# Mutating a minibinder against a mycobacterial anti-sigma factor antagonist

The target is an anti-sigma factor antagonist from Mycobacteriaceae, or possibly one domain of it.

Target sequence: MKLTLSVHSSAHAARVRVVGDLDYGTAGLLVDTVSELLRDKGTLRDLHLDFTELAFCDSAGLSSLVRIHQRASAAGMHLHLDHRTPQLDRVLNITGLLEFLTTRPSAQESAESGASAESGESDIG

The starting design is a helical minibinder of 93 residues.

Starting sequence: SKLFENLSKKEKSILAFILIAALLAIKAKSRHEFIEKLVKFLQMDLDEQIKYVEENLEKFLEEYPSPESIKKFKKKFKKFAKAFGINFFYILN

Predicted starting complex, target first:
Amino acid sequence: MKLTLSVHSSAHAARVRVVGDLDYGTAGLLVDTVSELLRDKGTLRDLHLDFTELAFCDSAGLSSLVRIHQRASAAGMHLHLDHRTPQLDRVLNITGLLEFLTTRPSAQESAESGASAESGESDIG
Amino acid sequence: SKLFENLSKKEKSILAFILIAALLAIKAKSRHEFIEKLVKFLQMDLDEQIKYVEENLEKFLEEYPSPESIKKFKKKFKKFAKAFGINFFYILN
Repeated sequence: MKLTLSVHSSAHAARVRVVGDLDYGTAGLLVDTVSELLRDKGTLRDLHLDFTELAFCDSAGLSSLVRIHQRASAAGMHLHLDHRTPQLDRVLNITGLLEFLTTRPSAQESAESGASAESGESDIG
Repeated sequence: SKLFENLSKKEKSILAFILIAALLAIKAKSRHEFIEKLVKFLQMDLDEQIKYVEENLEKFLEEYPSPESIKKFKKKFKKFAKAFGINFFYILN
């Protein structure tokens, strides 16, 4: 039950590398880290979460991504979920959360206006 | 319900999510409603999530007791469980 975060930012983008388990015990650290970034870096336009070394993500991890999306949207930033593992990608697609979480904040003010949530059905059986 | 007994908080969180996702996949009238309700669920704390799942599962079984409805629920449950790579198969009976 361990999470390590590495933050790299530029004038207009921040990248948070997520290493380890994003779950009930660790999700708060990610939310807190992003929240501090958003307060400290008012010029950011893009927030990238890098999942290259993500080991595991459960429903509490998904809850943290929803909260991060809400905060990034409120700050006018576009959230990106980079290098998703096969497991994370399957879960996000089958639930329709990928489109929801990566929708640009100014594109549709009626939240959850995603056009489809039909992805990933066949690979579950 | 005894579904959540002897599970860690981590396991309870995952099971609650899989159960509600399966129920919503059957009951939601649209993809928008599915996502809206799922997002609201994800914002609840664990105790609220468990209570919500137990209430909605009980209501589903009362309203749709047929073997066909139960089979649909089990199929959706397996679909979401496989997406997490976790086997809660023993819960299906």

The site combines a hydrophobic patch (target L62, V91, I94, T95, L97 and F100) with polar neighbors such as D23, D58, S59 and Q70. Binder helices 1, 2 and 4 supply most of the contacts.

All structures and binding effects here are computed by a model, not measured. Each trial makes one mutation in the reference, the best design so far, which is initially the starting design.

## K82->M

Binder K82, in helix 4, only grazes target R90. When it comes to K82->M, predicted binding stays about where it was, so the reference stands. Methionine finds no steady partner, and small contact changes elsewhere seem to balance out.

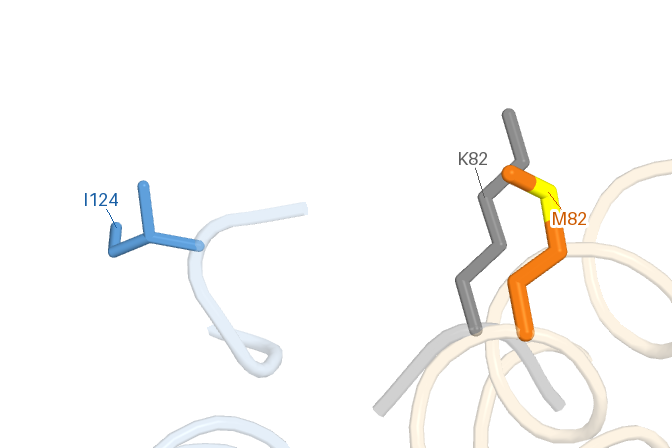
K82->M near target I124, with the old side chain gray, the new one orange and target residues blue. Only one of the repeated predictions is pictured each time, with dashes for its possible hydrogen bonds; some don't hold up in repeat predictions, and the text doesn't count them.

## H32->R

Binder H32, in helix 2, has no lasting contact with the target. Variant H32->R is modelled as roughly equivalent to the reference and is set aside. Arginine makes no lasting contact either, which probably leaves its charge little to do.

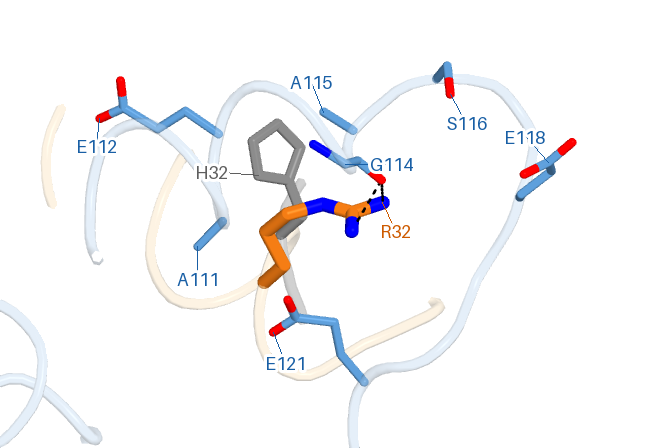
H32->R with target A111, E112, E118, E121 and their neighbors.

## I14->V

Binder I14, in helix 1, rests against target F56 and D58. Predicted affinity following I14->V is essentially unchanged, and isoleucine stays. The shorter valine loses F56, keeps D58 and adds a backbone hydrogen bond with target S59, apparently an even trade.

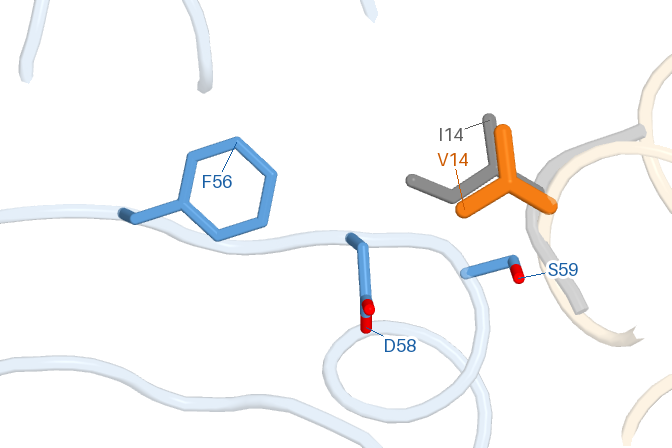
I14->V with target F56, D58 and S59.

## L38->F

Binder L38, in helix 2, lies against target T95 and L97. The binder carrying L38->F falls far short of the reference in predicted binding and is dropped. Phenylalanine touches the same residues, while binder Q43 loses its hydrogen bond to target Q70. The rigid ring may be too bulky here and disturb how the helix sits.

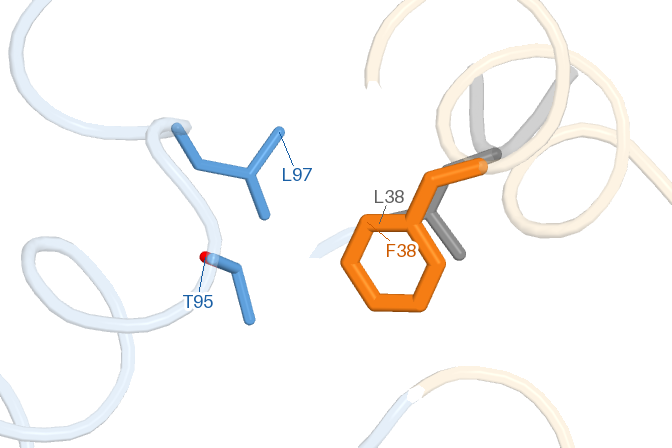
L38->F with target T95 and L97.

## Q43->L

Binder Q43, in helix 2, hydrogen-bonds to target Q70. With the reference as the baseline, Q43->L raises predicted affinity, and this variant becomes the reference. Leucine nestles against target V66, R67 and Q70, with a backbone hydrogen bond to R67. Even arginine and glutamine have nonpolar stems, and covering these along with V66 is probably worth more than the original hydrogen bond. Elsewhere, binder I14 slips off target F56.

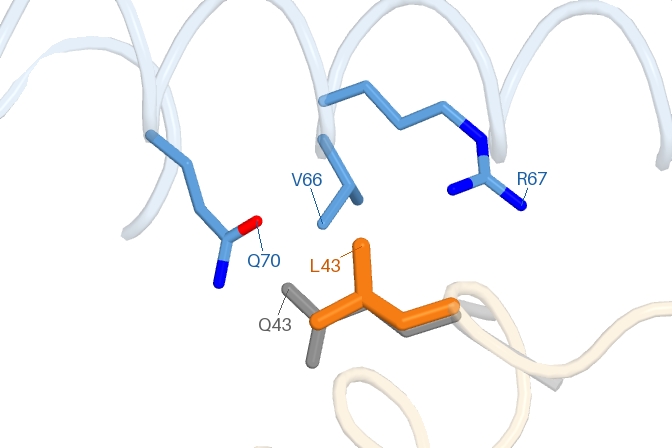
Q43->L with target V66, R67 and Q70.

## K10->S

Binder K10, in helix 1, forms a salt bridge with target D23. Grafting K10->S onto the reference leaves its predicted grip much the same, so lysine stays. Serine hydrogen-bonds to target D58 instead, suggesting that one polar contact can replace another at this acidic spot.

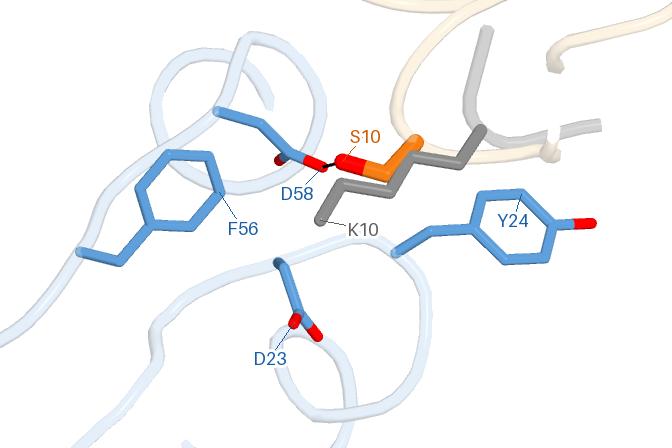
K10->S with target D23, Y24, F56 and D58.

## I35->V

Binder I35, in helix 2, covers target G96 and F100. With I35->V, computed binding holds about level, and the mutation is not kept. Valine reaches both partners, so the extra methyl group seems dispensable. Binder R31 also gains a hydrogen bond to the backbone of target N93, without evident benefit.

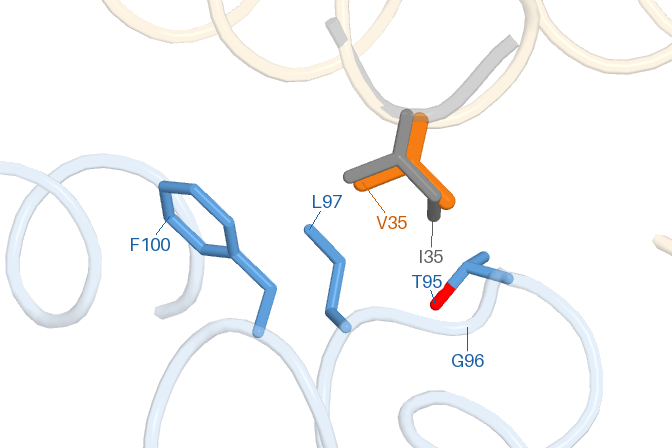
I35->V with target T95, G96, L97 and F100.

## K79->F

Binder K79, in helix 4, just brushes target I94 in the current reference. Variant K79->F behaves much like the reference in the prediction and is left behind. The ring does settle against I94, a chemically sensible pairing, but an added hydrophobic contact is evidently no guarantee of a gain.

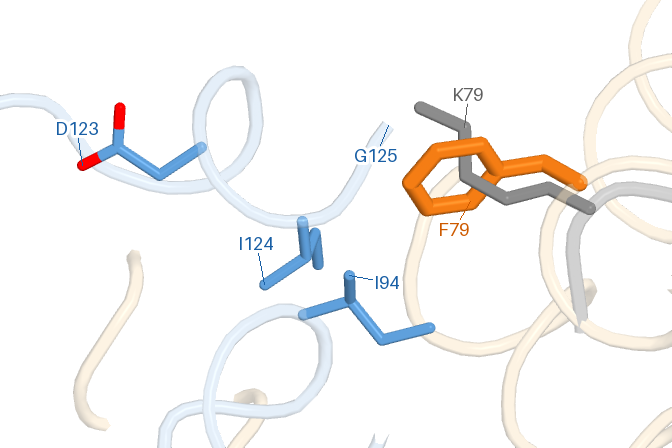
K79->F with target I94, D123, I124 and G125.

## F84->M

Binder F84, in helix 4, touches target D58, S59 and V91. Modelled affinity after F84->M turns out about the same, so phenylalanine remains. Methionine keeps D58 and V91 and adds a backbone hydrogen bond with target Q87. A large nonpolar side chain seems sufficient, aromatic or not.

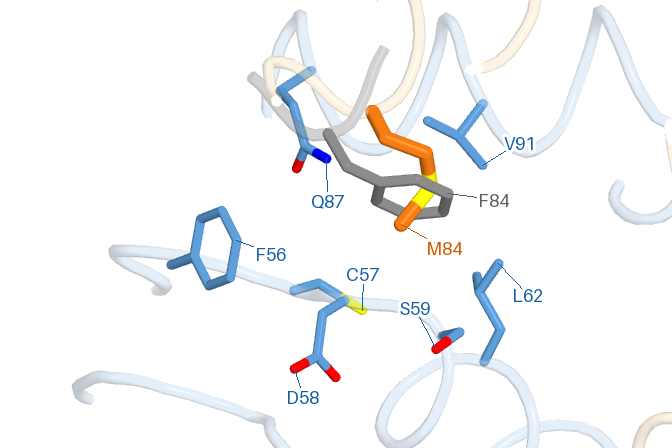
F84->M among target residues including D58, S59, Q87 and V91.

## K76->Y

Binder K76, in helix 4, makes only glancing contact with target D123. The design carrying K76->Y roughly matches the reference in predicted binding and is not adopted. Tyrosine has no steady partner, and a new backbone hydrogen bond between binder A83 and target Q87 makes no apparent difference.

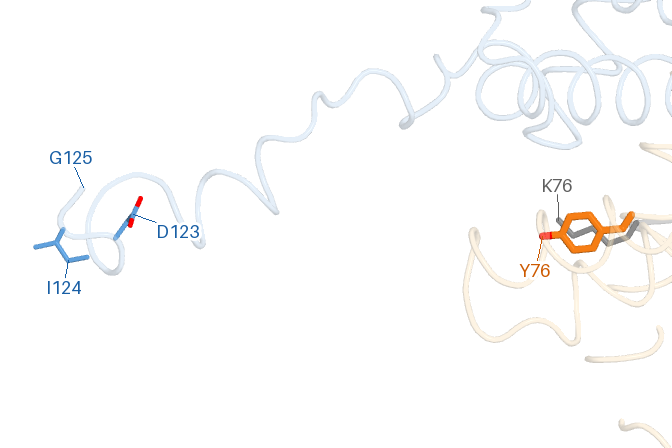
K76->Y with target D123, I124 and G125.

## L42->V

Binder L42, in helix 2, sits against target L62, S63 and V66, with a backbone hydrogen bond to S63. Against the reference, L42->V lowers predicted affinity, so leucine stays. Valine keeps the S63 and V66 contacts but loses L62, and the binder shifts on the target. Its shorter, beta-branched side chain probably fills this space less well and is also less suited to a helix.

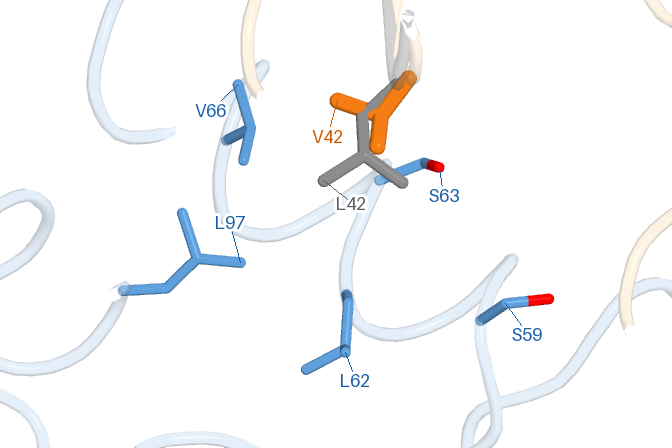
L42->V with target S59, L62, S63, V66 and L97.

## K76->H

This trial returns to binder K76 and its faint contact with target D123. Introducing K76->H leaves the modelled grip about unchanged, and the reference stands. Like tyrosine, histidine makes no steady contact, so this position likely contributes little.

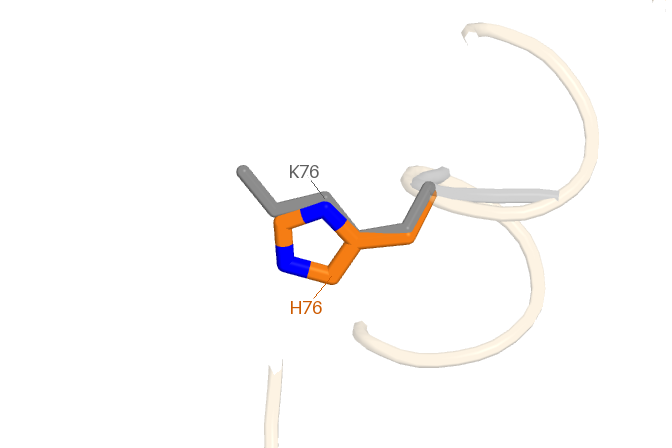
K76->H with the old binder laid onto the new pose and no target residue close enough to draw.

## L43->N

Binder L43 lies across target V66, R67 and Q70. When it comes to L43->N, predicted binding gets worse, and leucine is retained. Asparagine hardly engages any of the three. It is close to leucine in size, so its polar amide is the likely mismatch.

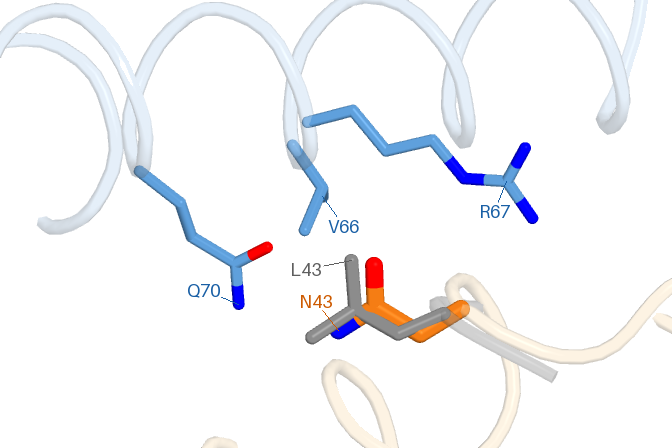
L43->N with target V66, R67 and Q70.

## K10->L

Binder K10 still pairs with target D23. Variant K10->L is predicted to be a severely compromised binder and is discarded. Leucine turns to target Y24 and offers the nearby aspartates no polar partner. Since serine is tolerated without the salt bridge, the likely cost is putting a nonpolar group beside carboxylates that need hydrogen bonds or water.

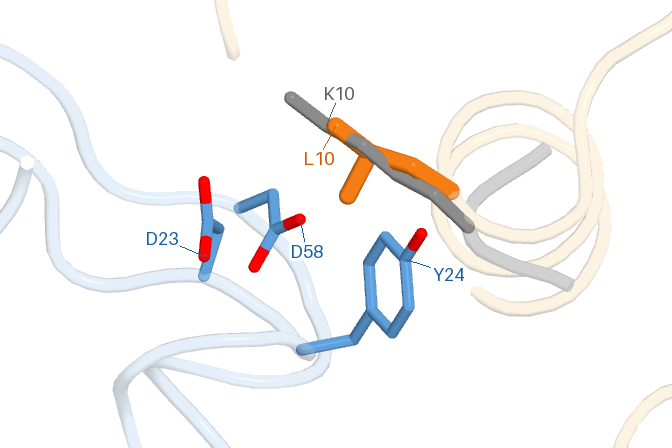
K10->L with target D23, Y24 and D58.

## L43->E

The mutated residue is again binder L43, which covers target V66, R67 and Q70. Predicted affinity following L43->E is far lower, so the reference is unchanged. Glutamate hydrogen-bonds to Q70, as glutamine did, but gives up leucine's packing and forms no salt bridge with R67. Partly burying an unpaired charge may explain the size of the loss.

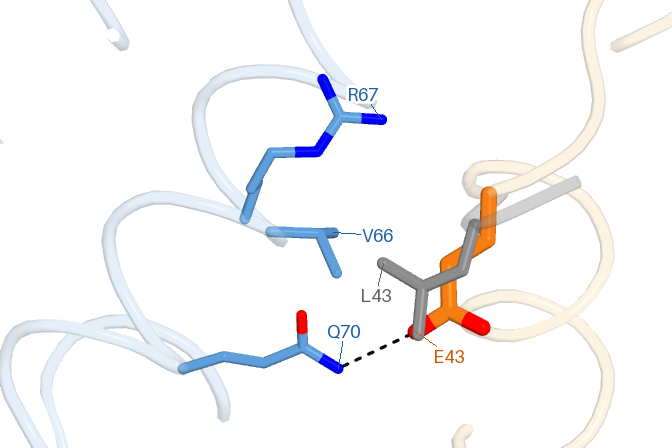
L43->E with target V66, R67 and Q70.

## I14->M

In the current reference, binder I14 leans only on target D58. The binder carrying I14->M outperforms the reference in predicted binding and replaces it. Methionine contacts both D58 and S59. Binder S13 gains target Y24, and binder A83 gains I94 and a backbone hydrogen bond with R90, although binder L42 loses L62. With valine neutral here, the longer, unbranched side chain may be what lets the interface settle more closely.

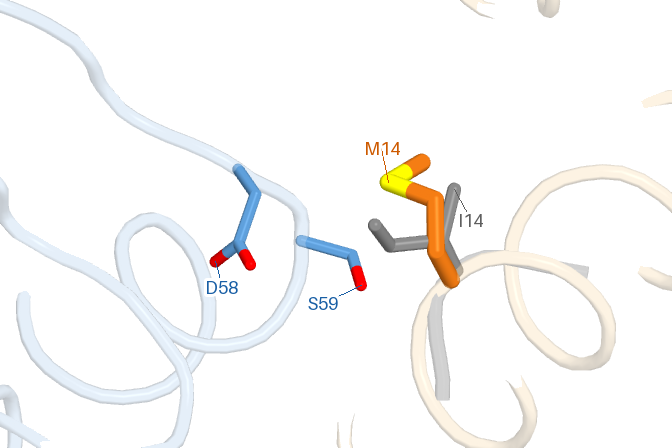
I14->M with target D58 and S59.

## E62->K

Binder E62, in helix 3, has no steady target contact. Relative to the reference, E62->K keeps predicted affinity near baseline and is not carried forward. Lysine is no more engaged, which probably explains why reversing the charge matters so little.

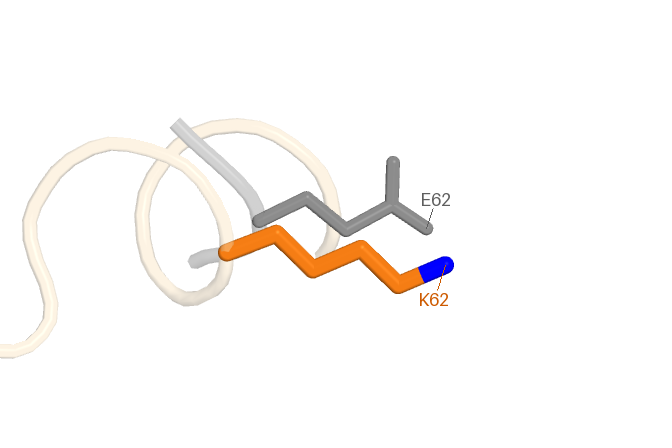
E62->K with no target residue close enough to draw.

## The final design

The best design carries I14->M + Q43->L. It is predicted to bind far better than the starting design, and its interface is modelled with confidence.

Final sequence: SKLFENLSKKEKSMLAFILIAALLAIKAKSRHEFIEKLVKFLLMDLDEQIKYVEENLEKFLEEYPSPESIKKFKKKFKKFAKAFGINFFYILN

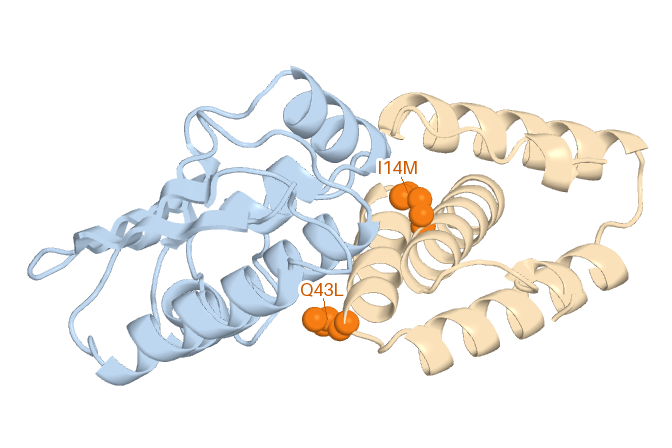
The final complex, with the target pale blue, the binder pale orange and the mutated side chains as orange spheres.

## What this target wants

The predictions favor nonpolar side chains of the right shape along binder helix 2. Leucine is preferred at 38 against target T95 and L97, at 42 against S63 and V66, and at 43 across V66, R67 and Q70. Position 35 accepts isoleucine or valine over target F100.

In helix 1, they favor methionine at 14 against target D58 and S59, and a polar residue at 10, either lysine for D23 or serine for D58. In helix 4, position 84 takes phenylalanine or methionine against target V91. Binder F17, F34, V39 and F80 add hydrophobic contacts but are untested.

The changes to avoid, as modelled, are a bulky ring at binder position 38, shortening 42 to valine, a polar or especially acidic residue at 43, and leucine at 10. The mutations tried at 32, 62, 76, 79 and 82, where the reference has little or no target contact, bring no predicted gain.